Designing a minibinder against a Verrucomicrobiales carrier domain-containing protein

Target, a carrier domain-containing protein from Verrucomicrobiales: MNVTQTVLEFFDSRGGLPGSTEQEKLACAYLDAKVIDSMGIIDMISHFEDTFGIRFEADDMQSEEFQTVGGLVQVIEKLRAAA

Starting binder: GEEEEEEIKRLEKRFKKVMKQAEKVLEENGVPEREIDRILLMFRIAFRAAKSPEEMRRVITNLVKFVKRIIAKRARKKGKGGDEEEEEEEEEKQ

This is the structural model for those sequences.
């Protein structure tokens, strides 16, 4: 399963990301932008944990990568590789 | 306005209090410290992202519900004697 595509589809289902290209969308600081609400963040974490068979730990969620869509993809890929 | 600002401050204080209570309750029920840290951070991130008092209240409410769900699940496993009374019926009435 393609991590980038799955993450982008998640955000598309919730109103989409700003930007006209994939790279622009991946650069989005989704925690600061108004693209997801507070409960959506909880749903997001649970959804990707279930989908990719991973567990976000506190260190992962505090990482700088966790703050952008592209960085989130990198965190997920890292966690999948370590599983 | 001024009333909304007061409510936000009240909710911030309430969130901090509920977070402390959640931590204590999870510890008392044997939840590993690493998992407690994960749970609390997840809700802290969500609370910081809240853009209205209503979103703040929802985060606080869901933190409480999340903790209660964890405790209930752990209590069932400790007290299991029959197993299946556990949850078959709960999901049946949709």
């Amino acid at each position: 399963m393609n991590v980038t595509q799955t993450v982008l589809e998640f955000f598309d289902s919730r109103g989409g990301l700003p930007g006209s290209t994939e790279q622009e969308k991946l650069a989005c600081a989704y925690l600061d932008a108004k693209v997801i609400d507070s409960m959506g963040i909880i749903d997001m974490i649970s959804h990707f944990e279930d989908t990719f068979g991973i567990r976000f730990e506190a260190d992962d969620m505090q990482s700088e990568e966790f703050q952008t869509v592209g960085g989130l993809v990198q965190v997920i890929e890292k966690l999948r590789a370590a599983a | 306005g001024e009333e909304e600002e007061e409510e936000i401050k009240r909710l911030e204080k309430r969130f901090k209090k509920v977070m402390k209570q959640a931590e204590k309750v999870l510890e008392e029920n044997g939840v590993p410290e690493r998992e407690i840290d994960r749970i609390l951070l997840m809700f802290r991130i969500a609370f910081r992202a809240a853009k209205s008092p209503e979103e703040m209240r929802r985060v606080i409410t869901n933190l409480v519900k999340f903790v209660k769900r964890i405790i209930a699940k752990r209590a069932r496993k400790k007290g299991k004697g029959g197993d299946e009374e556990e949850e078959e019926e709960e999901e049946e009435k949709q």

All structures and effects on binding described here are computed predictions, not laboratory measurements.

With the starting binder as baseline, what follows from R to K at position 48, K to E at 51, S to T at 52 and E to D at 89?

Prediction: Predicted affinity falls, so the baseline stays. Binder loop residue 51 trades packing against target K34 for a salt bridge, while the other substituted positions make no lasting contact. Elsewhere, binder R34 pairs with target E57 and binder I45 reaches target I41, but binder E55 loses its hydrogen bond to target S38. These contacts do not clearly explain the decline.

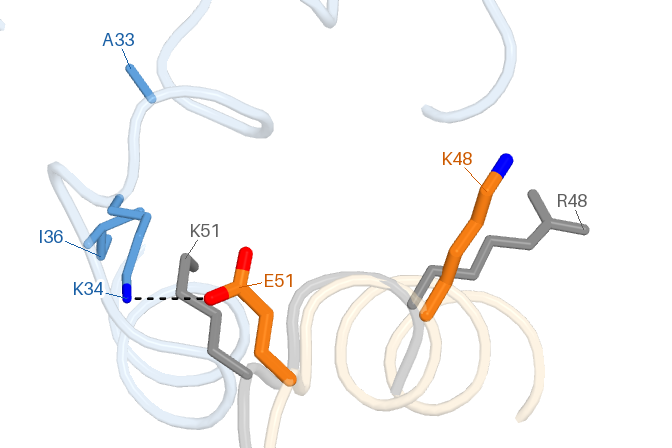
K to E at position 51 and R to K at 48 with target A33, K34 and I36; old side chains are gray, new ones orange and target residues blue. The close-ups each come from a single predicted structure, whose polar contacts are dashed; the discussion ignores those that don't recur across predictions.

What about M to A at position 42, A to L at 49, E to D at 55 and R to Q at 58?

Prediction: Predicted affinity falls sharply, and no reliable complex emerges. Binder M42, in helix 2, normally lies against target I42, I45 and M61. Alanine may leave that hydrophobic patch uncovered, though the substitutions at 55 and 58 could also disturb contacts with target S38 and M39.

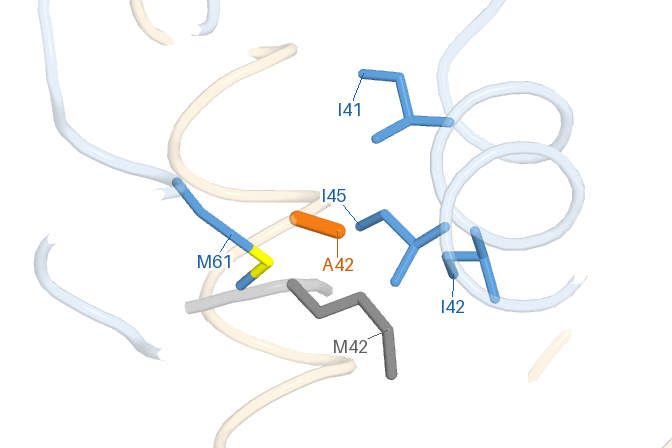
M to A at position 42, with target I41, I42, I45 and M61.

How does the binder fare with E to R at position 35, D to M at 37, A to R at 49 and K to R at 51?

Prediction: It comes out far behind in the prediction, with its placement uncertain. Binder E35 forms a salt bridge with target R55, which arginine could repel. Arginine at 49 may also fit poorly beside the nonpolar target L31 and I41.

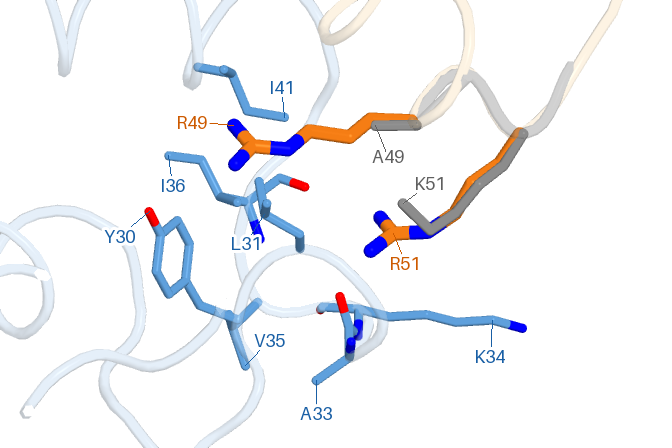
A to R at position 49 and K to R at 51, overlaid on the baseline pose with target L31, K34 and I41.

What happens with D to G at position 37, R to I at 38, A to D at 50 and K to R at 51?

Prediction: The design is predicted to bind much more weakly and has no dependable pose. Isoleucine cannot reproduce the salt bridge from binder R38 to target E49, and glycine may loosen helix 2, but neither effect is isolated.

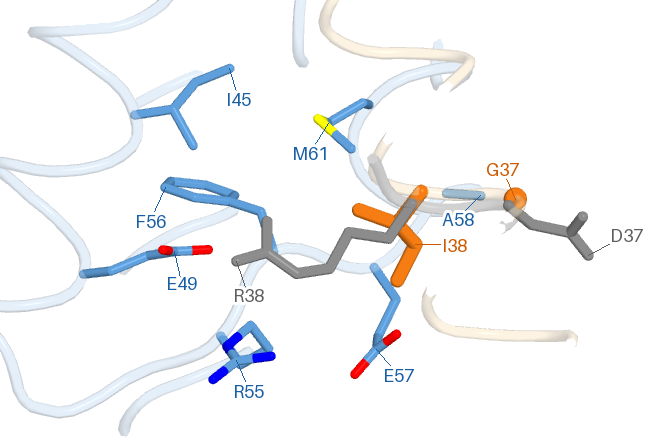
R to I at position 38 and D to G at 37, overlaid on the baseline pose with target E49, R55 and A58.

What does A to V at position 49 do alone?

Prediction: Predicted affinity rises, and this becomes the baseline. Alanine only grazes target L31, S38 and I41, whereas valine rests against them and target D37, probably filling spare room. Binder R48 also gains packing with target L31 and a salt bridge to target D32, and binder R34 pairs with target E57.

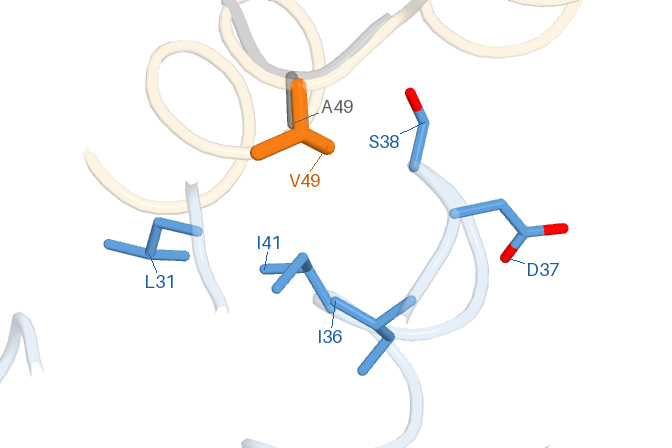
A to V at position 49, with target L31, D37, S38 and I41.

How does M to Y at position 42 turn out?

Prediction: It is predicted to be severely damaging, leaving no trustworthy pose. The flexible methionine fits against target I42 and I45, where a rigid ring with a polar tip may be hard to accommodate.

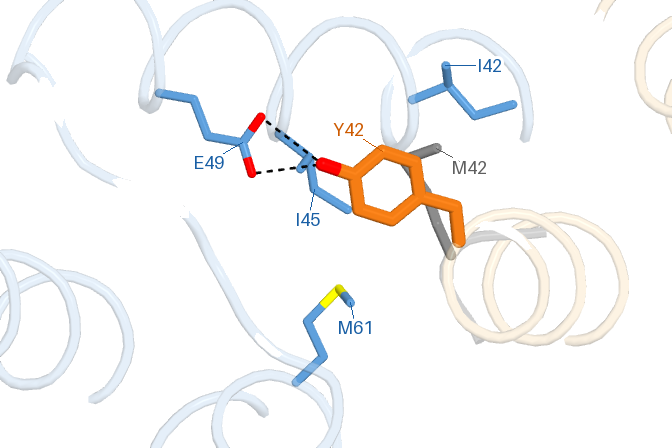
M to Y at position 42, with target I42, I45, E49 and M61.

What follows from R to Q at position 38 with E to R at 55?

Prediction: Predicted affinity falls steeply, and the binder cannot be placed reliably. Arginine at 55 might relieve repulsion from target D37, but it replaces a hydrogen bond partner of the target S38 backbone. Glutamine at 38 lacks the charge that pairs with target E49. Either loss could matter.

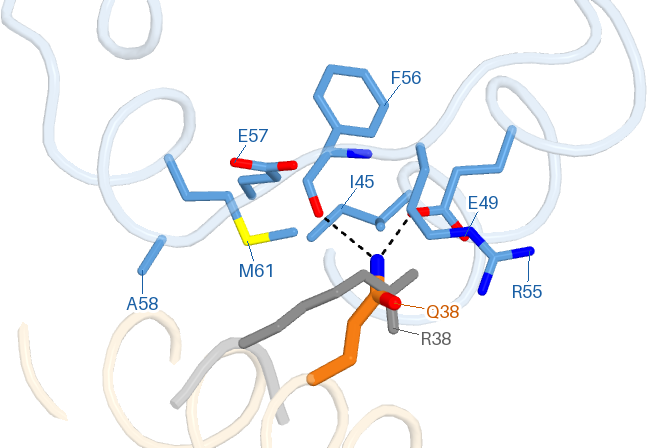
R to Q at position 38, with target E49, R55 and F56.

And R to H at position 38 by itself?

Prediction: The design is predicted to bind far more weakly. Histidine still touches target R55 and bonds to the target F56 backbone, but the salt bridge to target E49 becomes a hydrogen bond. Packing against target E57, I42 and L31 also thins elsewhere, suggesting that arginine's reach and charge help seat helix 2.

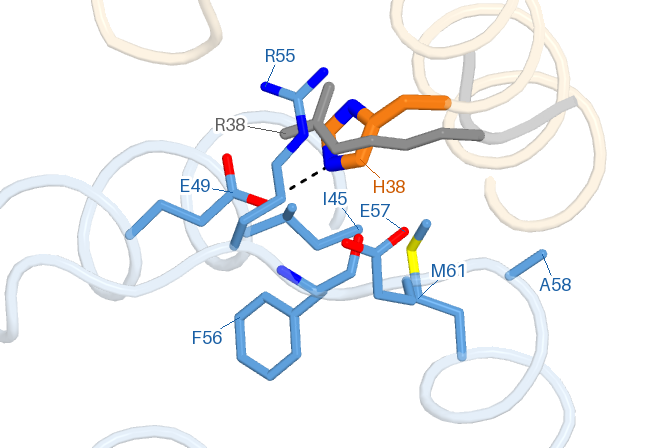
R to H at position 38, with target E49, R55 and F56.

What does K to E at position 51 do alone?

Prediction: It is predicted to be tolerated, with about the same result, and is not carried forward. Both side chains lie against target K34, so charge seems to matter little at this loop position.

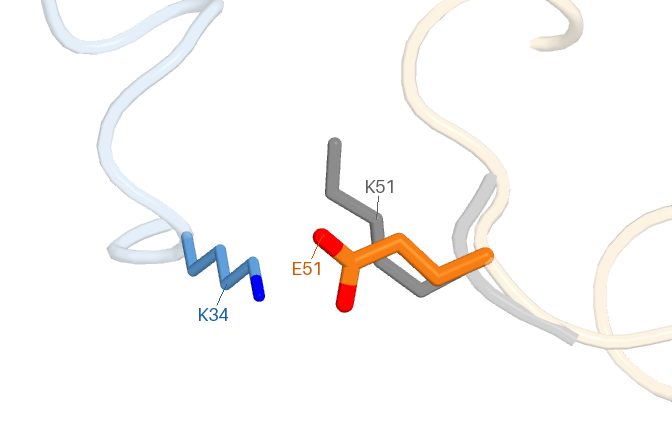
K to E at position 51, with target K34.

What about R to H at position 34, D to P at 37, L to I at 41 and I to V at 45?

Prediction: The design comes out behind in the prediction. Binder position 34 loses its salt bridge to target E57, position 41 keeps its partners, and position 45 exchanges target M61 for target I41. The lost bridge or a proline straining helix 2 could be responsible.

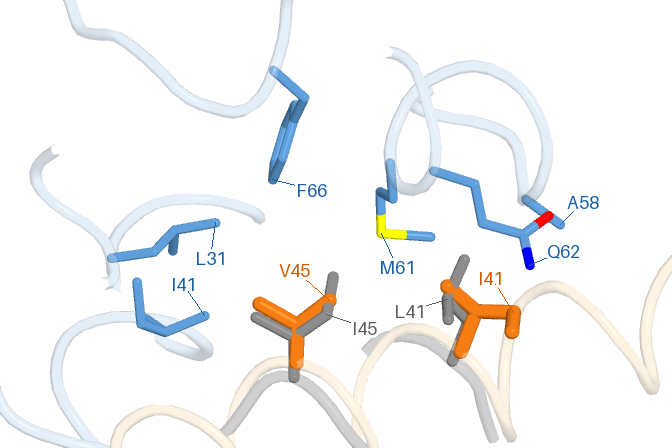
L to I at position 41 and I to V at 45, with target L31, I41, A58, M61 and Q62.

How do R to A at position 34 and A to P at 50 fare together?

Prediction: The pair is predicted to be highly damaging. Alanine gives up the bridge to target E57. Loop residue 50 goes from brushing target S38 to lying against target K34, while binder V49 leaves target L31 and S38, and binder E55 loses its bond to the S38 backbone. Proline may be reshaping the loop.

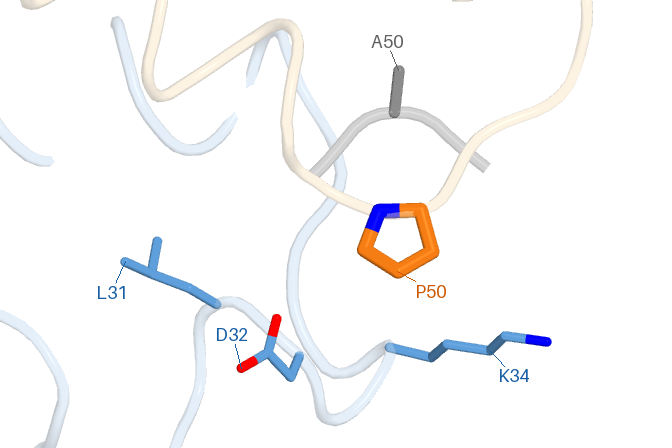
A to P at position 50, with the old binder overlaid on the new pose beside target L31, D32 and K34.

What comes of L to T at position 41 with R to A at 58?

Prediction: The design is predicted to bind more tightly and becomes the baseline. Threonine keeps leucine's contacts with target A58, M61 and Q62, and binder position 58 in helix 3 only skims target M39 before and after. Binder V49 and E55 lose contacts with target S38, so the contacts leave the gain unexplained.

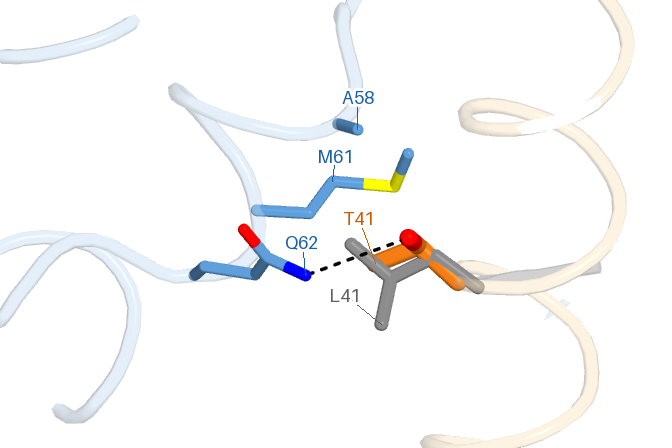
L to T at position 41, with target A58, M61 and Q62.

What happens with E to S at position 35, T to L at 41, A to I at 50 and K to I at 51?

Prediction: Predicted affinity falls heavily, with no convincing pose. Serine cannot keep the salt bridge to target R55, and branched loop residues may disturb the backbone hydrogen bond between binder A50 and target S38. Leucine at 41 fits earlier baselines, so it seems an unlikely sole cause.

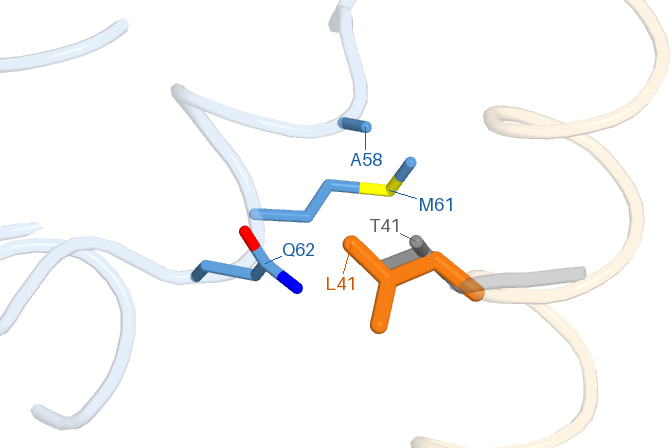
T to L at position 41, with target A58, M61 and Q62.

How does R to L at position 38 fare?

Prediction: It comes out far behind in the prediction. Leucine finds target E57 and M61 but forfeits the bridge to target E49 and the bond to the target F56 backbone. Nonpolar packing apparently cannot replace those polar links.

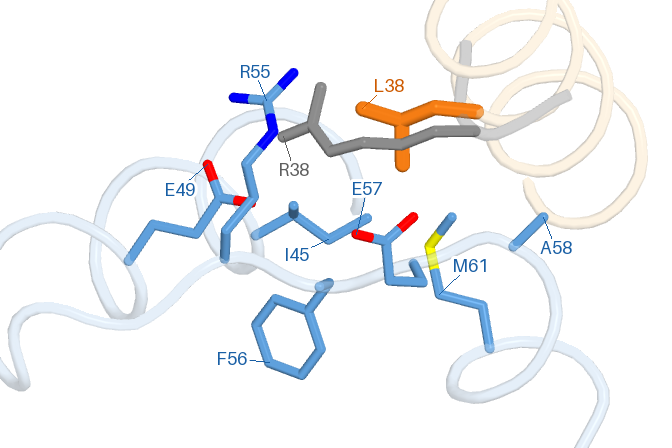
R to L at position 38, with target E49, F56, E57 and M61.

What about I to L at position 45 with N to R at 62?

Prediction: Predicted affinity is essentially unchanged, and the baseline stays. Leucine keeps target L31 and F66 while trading target M61 for I41. Arginine extends its position's contact from target M39 to include target I42, and binder K51 leaves target K34. These shifts may be minor or may cancel.

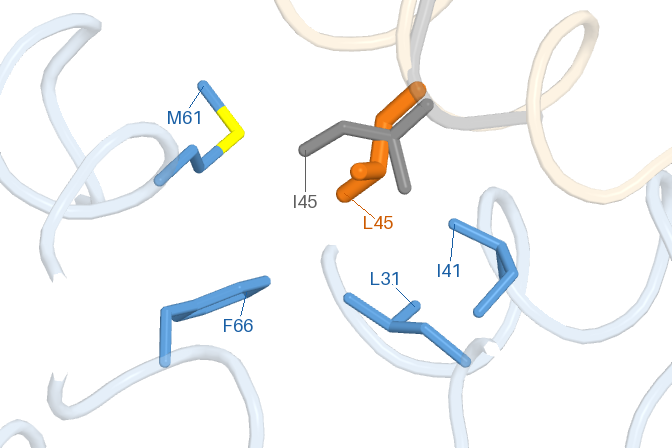
I to L at position 45, with target L31, I41, M61 and F66.

What follows from F to Y at position 43, V to Y at 49, N to R at 62 and K to N at 93?

Prediction: The combination is predicted to be advantageous and becomes the baseline. Binder Y43 keeps target I42, binder Y49 keeps target L31 while exchanging target D37 and I41 for D32, and position 93 has no stable contact. Binder R62 retains target M39, adds target I42 and forms a salt bridge with target D43. Binder E55 gains a hydrogen bond to target S38, although binder R48 leaves target L31 and D32, and binder I45 leaves target F66. The new bridge may help, but no substitution can be credited alone.

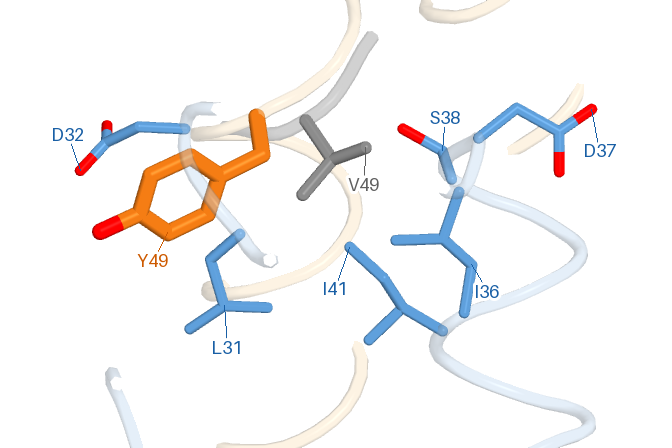
V to Y at position 49, with target L31, D32, D37 and I41.

How does the binder fare with R to K at position 34, I to F at 45, Y to L at 49 and R to K at 62?

Prediction: It is predicted to bind much more weakly. The lysines keep their positive charge yet lose the bridges to target E57 and D43. Binder F45 adds target L31, and binder L49 trades target D32 for D37, S38 and I41. However, binder M42 leaves target I42, and binder A46 and A50 lose backbone hydrogen bonds to target S38, perhaps because the new packing shifts the helix.

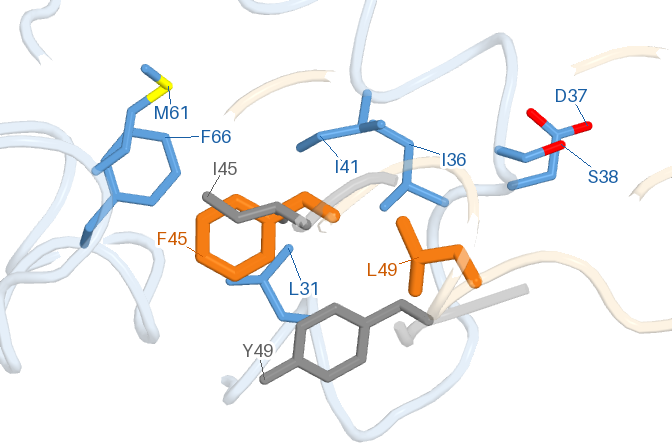
Y to L at position 49 and I to F at 45, with target L31, S38, I41 and M61.

The best design carries T41, Y43, Y49, A58, R62 and N93, and comes out far ahead of the start in the prediction, with a confidently modelled interface: GEEEEEEIKRLEKRFKKVMKQAEKVLEENGVPEREIDRILTMYRIAFRYAKSPEEMRAVITRLVKFVKRIIAKRARKKGKGGDEEEEEEEEENQ

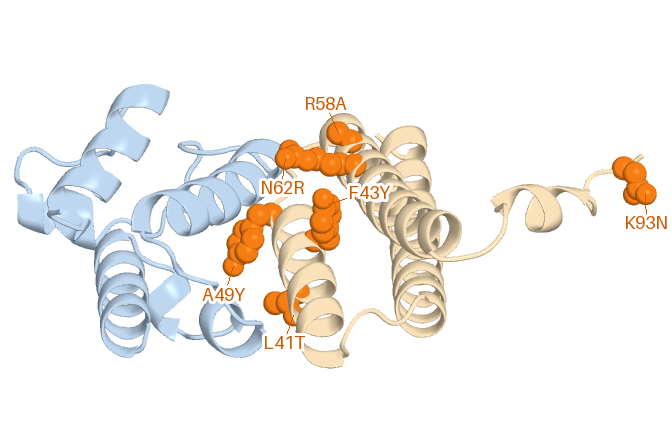
The final complex, with the target pale blue, the binder pale orange and side chains that differ from the start as orange spheres.

The predictions favor a nonpolar center on binder helix 2: flexible M42 against target I42, I45 and M61, an aromatic residue at 43 against target I42, and medium-sized side chains at 41 and 45 near target M61. Position 49 does better with valine than alanine beside target L31, and tyrosine fits there in the best combination.

Around that center, they favor arginine at binder 38, reaching target E49 and the F56 backbone, along with salt bridges from binder R34, E35 and R62 to target E57, R55 and D43 respectively. Small binder residues A46 and A50, together with E55, hydrogen bond to target S38, while binder A58, V59 and R62 cover target M39. The predictions argue against replacing binder R38 or putting tyrosine at 42. Less certainly, since these come in combinations, they disfavor alanine at 42, replacing binder A50 and giving up the outer salt bridges.